Q: The target is a DUF2845 domain-containing protein from Gammaproteobacteria: MKTLPCLFAATLLLASTANANTFRCESKLVSVGDRTVEVQRKCGEPASRNFIGYSETTSGRQEMQVEEWVYGPNNGMYHYLRFVGGRLSEIDSQRN

The starting nanobody, numbered sequentially, is: EVQLVESGGGLVQPGGSLTLSCAASGSISSFYMVAWYRQAPGKKRELVAGIFSDGLKIYMDSVKGRFTISRDNAKNSVYLQMNSLRAEDTAVYYCAARDRRNLARDYWGQGTLVTVSS

In silico complex, binder last:
């Protein structure tokens, strides 16, 4: 009688979140750089949207609106998507 | 845990300038955002300016061009330079640090009063 040890020890701490540059909502992938309309088409309506303020760049560009969208909770995970000038700039996933 | 202490508030004439300081008891560079909020009597507290961990700065519309946020990580401090002050800027100003790893964990200072009056 041979026991086959399932040596699935713990090798994949690739990221505690899906890559900081991508976020999966159901079967679709959202990436940094995506426009708000693309994210909404892929992921649907967020649980909340908040206008945060206007960014000021060191290059002297005109200010750009900064928004935050929240998706989730999904299995206790919340996904915070920061948009600058209508483009996804940061994805931060946190539990509760 | 981090403690935040604001200073620099006071009475100033319209058109004047003040610099607010927020000194932290520990490292502030790792917080998602360190920001200034203000609350005038009878109004909701509102975000004035913020600086994200990646250095992105944000401002509410009514203060952009007049206020500047900055951070000095070596001194664990965040500053708000307020120029061209108006009566409507009168409020208690609070420093806050937001830690996204735990949504319920924001750190707040006690506040510093700014009064803009002739």

A: Every effect on binding here, like every structure, comes from computation rather than experiment.

Q: Is the nanobody's R100→Q + N102→T variant worse at binding than the start?

A: Yes, it is predicted to be worse. In CDR3, R100 makes a salt bridge with target D92 and a backbone hydrogen bond to target Q94, which N102 only grazes. Losing the charge may hurt, but the variant cannot be placed reliably. The start remains the parent, the best design so far.

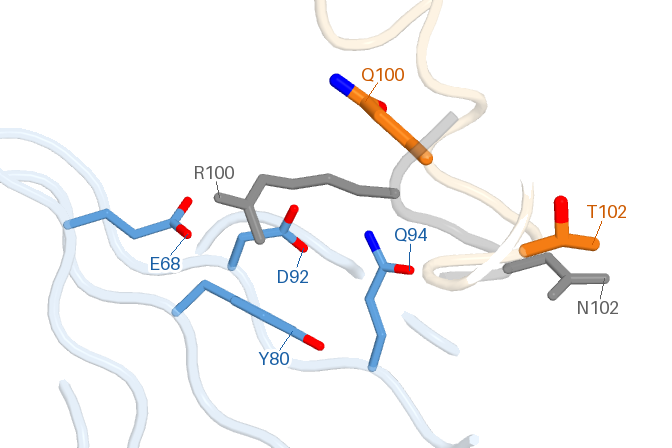
R100→Q + N102→T, with old side chains gray, new ones orange, and target E68, Y80, D92 and Q94 blue. Each close-up shows one of several predicted models, with close polar atoms joined by dashes; some don't hold up in repeat predictions, and the text doesn't count them.

Q: Is binding stronger or weaker with Y32→N + R100→M?

A: Weaker, as modelled. In the parent, CDR1's Y32 hydrogen-bonds to target E68. Asparagine may fall short of it, and methionine cannot form R100's salt bridge, but the new pose is uncertain.

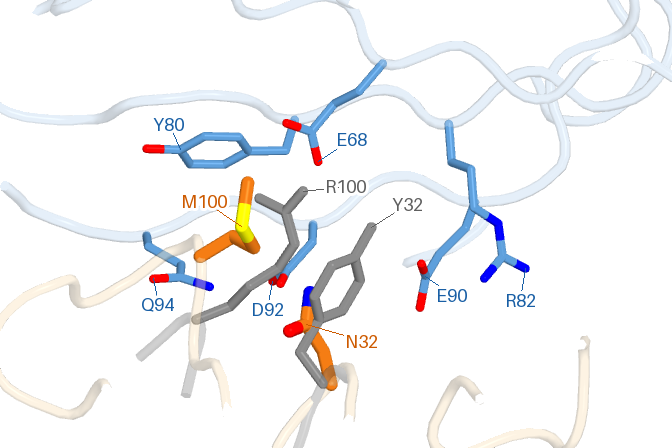
Y32→N + R100→M laid onto the parent's pose, with target E68, R82 and D92.

Q: Is R101→E expected to increase affinity?

A: No, it should stay about the same. This CDR3 residue's backbone hydrogen bond to target Q94 fades to a marginal contact. Since reversal is tolerated, its charge probably matters little. The parent keeps R101.

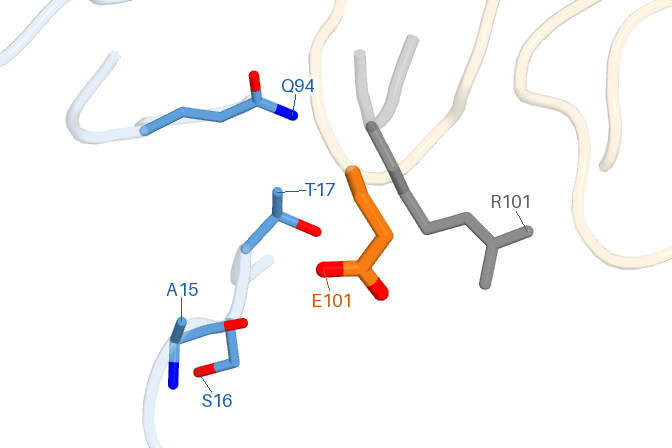
R101→E with target A15, S16, T17 and Q94.

Q: Does binding rise after Y59→H?

A: Yes, predicted binding rises, making this the parent. In CDR2, histidine keeps the backbone-to-backbone hydrogen bond with target strand residue Y54 but loses tyrosine's packing against target E56. Binder K57 gains a backbone hydrogen bond to target S55, while CDR3 both gains and loses contacts, so no single cause stands out.

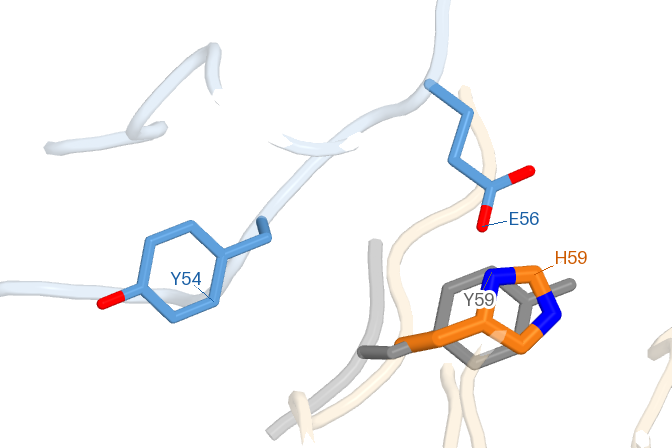
Y59→H with target Y54 and E56.

Q: Does I58→L bind worse than this parent?

A: No, it is predicted to be equivalent, and I58 stays. Both side chains rest against target I52 and V66, with leucine trading target Y54 for G53. This hydrophobic patch seems to accept either shape.

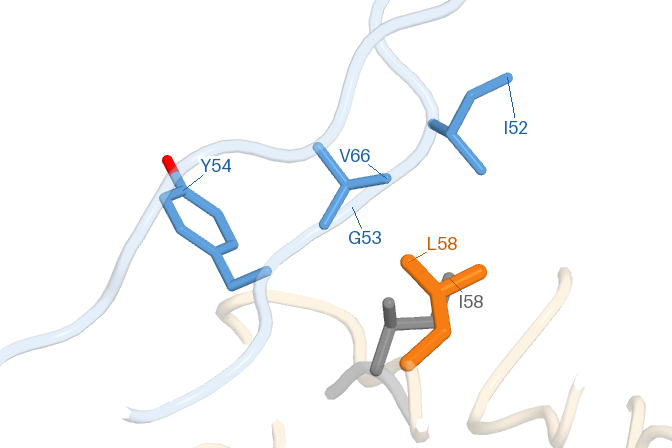
I58→L with target I52, G53, Y54 and V66.

Q: Which word fits L56→N + R100→W: stronger or weaker?

A: Far weaker, by prediction, with no dependable pose. The parent's L56, in CDR2, lies against target V66 and R82, while R100 pairs with target E68 and D92. Losing either the hydrophobic contact or the positive charge could be responsible.

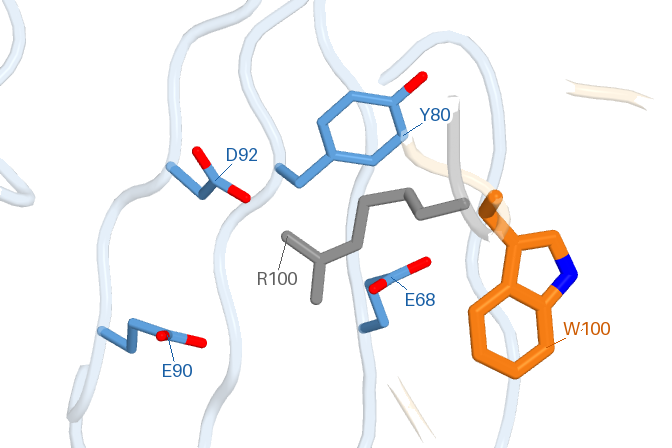
R100→W laid onto the parent's pose, with target E68, Y80, E90 and D92.

Q: Should L56→W + H59→M increase affinity?

A: No, a large decrease is expected. Methionine could in principle keep H59's backbone bond to target Y54, whereas tryptophan may crowd L56's place against target V66 and R82. Without a trustworthy pose, that remains conjecture.

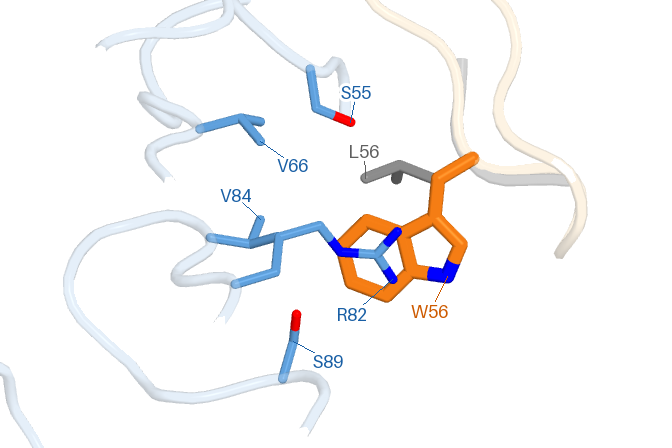
L56→W laid onto the parent's pose, with target V66, R82 and V84.

Q: Does binding rise with I58→V + H59→Y?

A: Yes, it rises in the prediction, and both changes carry forward. Valine keeps target Y54 and V66, binder L47 takes up the contact with target I52, and position 59 retains its backbone bond. With tyrosine restored, only V58 differs from the start, suggesting that the smaller branched side chain fits this patch better.

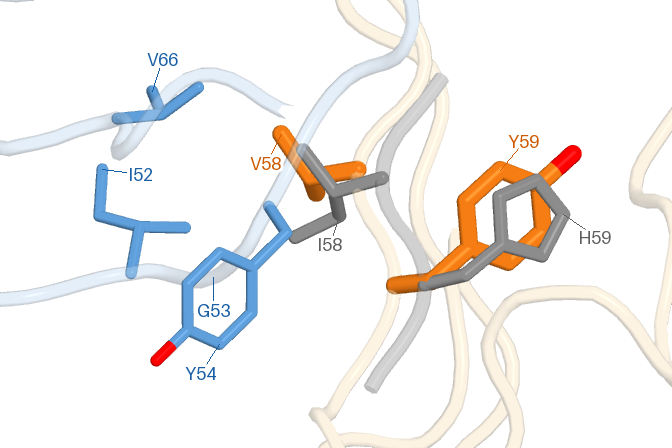
I58→V + H59→Y with target I52, G53, Y54 and V66.

Q: Is F52→W + N102→T worse at binding than the new parent?

A: Yes, far worse, as computed. CDR2's F52 nestles against target I52, V66 and R82, and tryptophan loses the V66 contact. Position 102 skims target Q94 either way. The larger ring may fit poorly, though this trial cannot separate the changes.

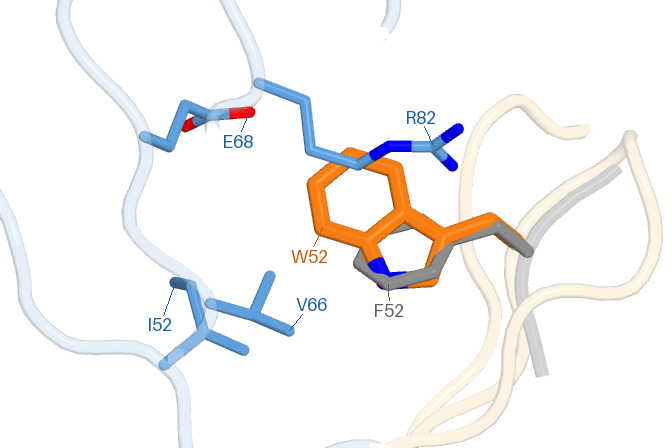
F52→W with target I52, V66, E68 and R82.

Q: Does S53→T + D54→N make binding stronger or weaker?

A: Much weaker, the prediction says. In CDR2, D54's salt bridge with target R82 dwindles to a faint contact, and position 53 loses its slight touch on target E90. Losing the bridge with nothing to replace it may outweigh any relief from repulsion by target E90.

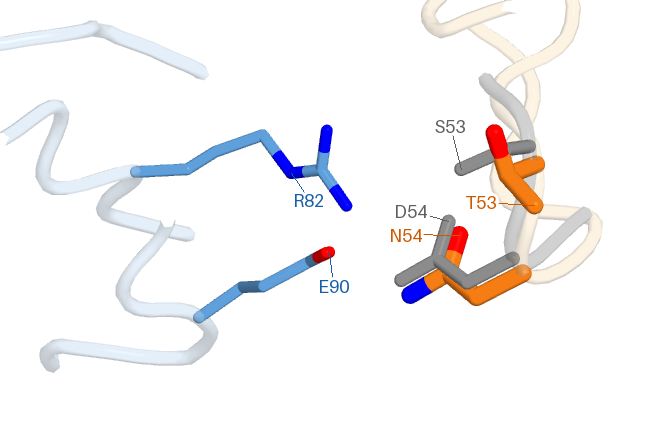
S53→T + D54→N with target R82 and E90.

Q: Is R100→Y + R101→N expected to raise affinity?

A: No, a large drop is expected. Position 100 keeps its backbone hydrogen bond to target Q94, and 101 still just brushes that residue, so the contacts do not explain it. Removing two positive charges near an acidic surface might contribute.

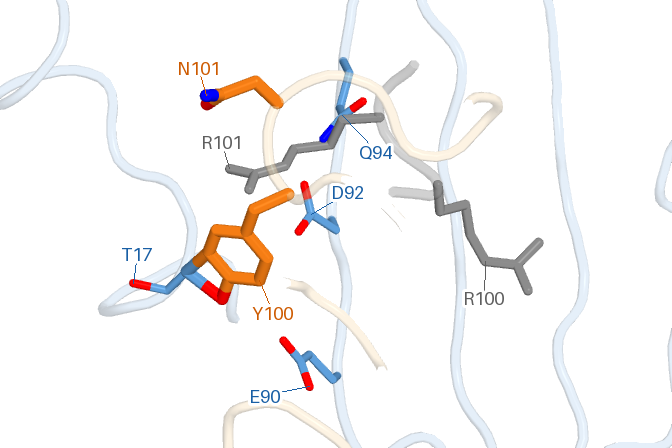
R100→Y + R101→N, the parent laid onto the new pose, with target E90, D92 and Q94.

Q: Does binding go up after Y59→P?

A: No, predicted binding falls sharply. Proline touches target E56, but the backbone bond to target Y54 disappears, as does binder L56's packing against target V66. Proline has no amide hydrogen and restricts the backbone, which probably disrupts pairing with the target strand.

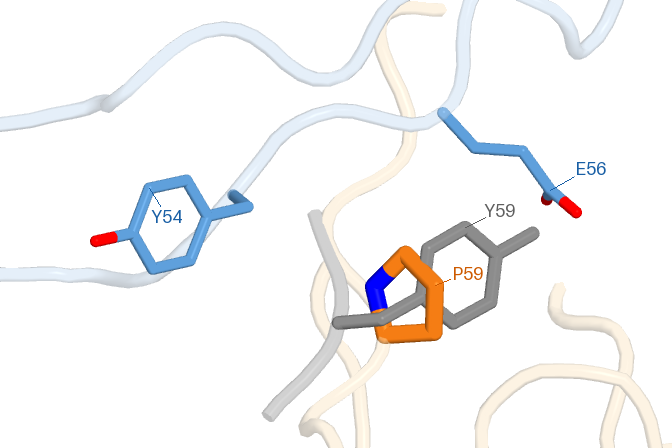
Y59→P with target Y54 and E56.

Q: Does F52→M + L103→P bind worse than the parent?

A: Yes, it is modelled as worse. Methionine only grazes target I52 and R82, where the ring sits snugly, and proline loses L103's faint contacts with target Y80 and N96. Poorer packing or a constrained CDR3 could each explain it.

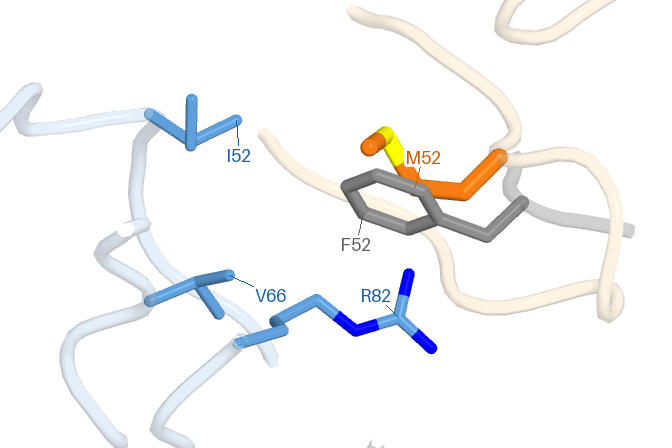
F52→M with target I52, V66 and R82.

Q: Stronger or weaker for D54→Q + L103→N?

A: Neither; predicted binding is about equal, so the parent stays. The salt bridge to target R82 goes, and N103 has no lasting contact. However, the pose shifts: Q54 meets target N19 and E90 and hydrogen-bonds to the backbone of target I91, while binder L56 moves from target V66 to V84 and E90. These gains may offset the losses.

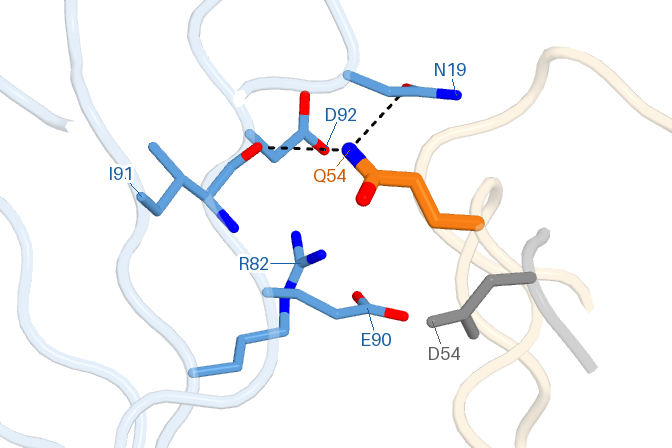
D54→Q with target N19, R82, E90 and I91.

Q: Is higher affinity expected from Y32→K + D106→Y?

A: Yes, an increase is expected, and this becomes the parent. Where Y32 hardly reaches target E68, lysine forms salt bridges with target E90 and D92. Position 106, in CDR3, has no stable target contact before or after. Charge pairing is the likelier explanation, but an indirect effect of Y106 cannot be excluded.

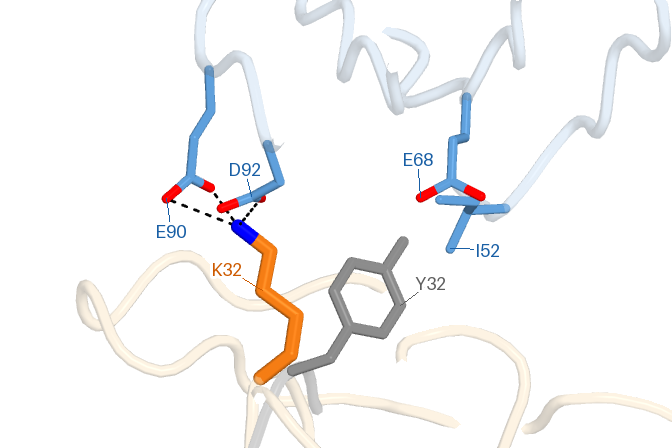
Y32→K with target I52, E68, E90 and D92.

Q: Does binding rise after L56→P?

A: No, it falls steeply in the prediction. Leucine covers target V66 and R82, whereas proline holds no consistent contact. The lost packing probably matters, and proline may also distort CDR2.

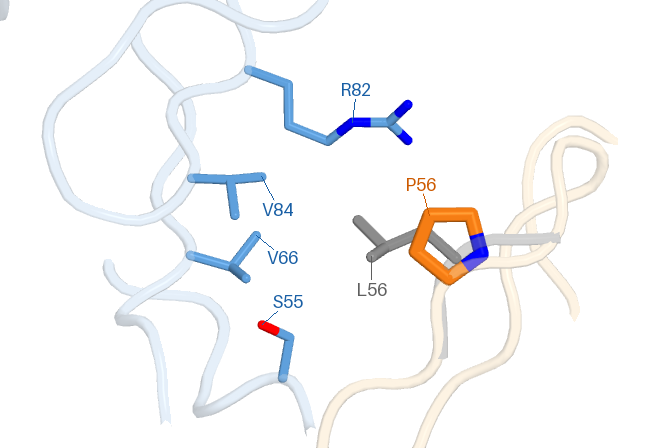
L56→P with target S55, V66, R82 and V84.

Q: Is L56→Y + L103→I worse at binding than the parent?

A: Yes, it is predicted to be far worse, and its pose is unresolved. In this parent, L103 lies against target Y80, D92 and Q94, with a backbone hydrogen bond to the last. Isoleucine's branching could disturb that fit, or tyrosine could be too bulky beside target V66 and R82.

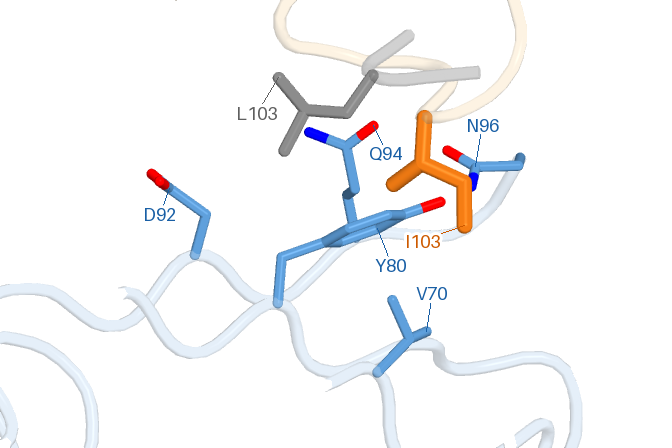
L103→I laid onto the parent's pose, with target Y80, D92 and Q94.

Q: Which design is best overall?

A: The one carrying Y32→K + I58→V + D106→Y, predicted to bind far better than the start, with a confidently modelled interface: EVQLVESGGGLVQPGGSLTLSCAASGSISSFKMVAWYRQAPGKKRELVAGIFSDGLKVYMDSVKGRFTISRDNAKNSVYLQMNSLRAEDTAVYYCAARDRRNLARYYWGQGTLVTVSS

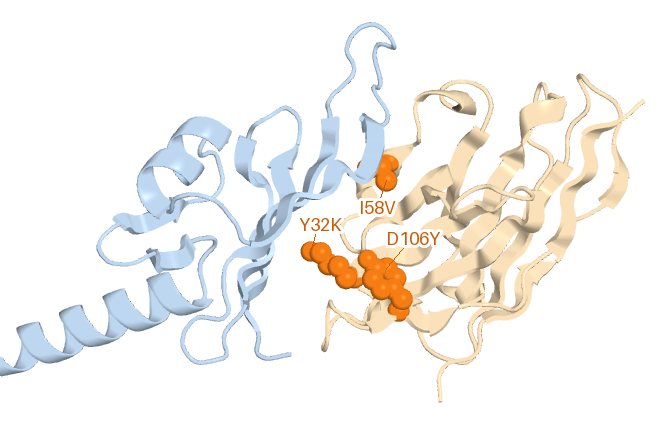
The final complex, target pale blue and binder pale orange, with side chains that differ from the start as orange spheres.

Q: What does this target want from a binder?

A: The predictions favor closely sized hydrophobic side chains against the target strands around I52, Y54, V66 and R82: phenylalanine at binder position 52, leucine at 56 and valine at 58. Binder position 59 needs a backbone that can pair with target Y54, which tyrosine and histidine both allow.

Around that core, they favor complementary charges. Binder K32 meets target E90 and D92, and binder D54 meets target R82, though glutamine is tolerated at 54 in a shifted pose. Binder R98 and K64, never varied, pair with target E68 and E63, respectively. Binder R100 is worth keeping, since every variant replacing it fares worse, although each carries a second change.

They argue against proline at binder positions 56 and 59 and, less certainly because the changes come in pairs, against larger rings at 52 or aromatic side chains at 56.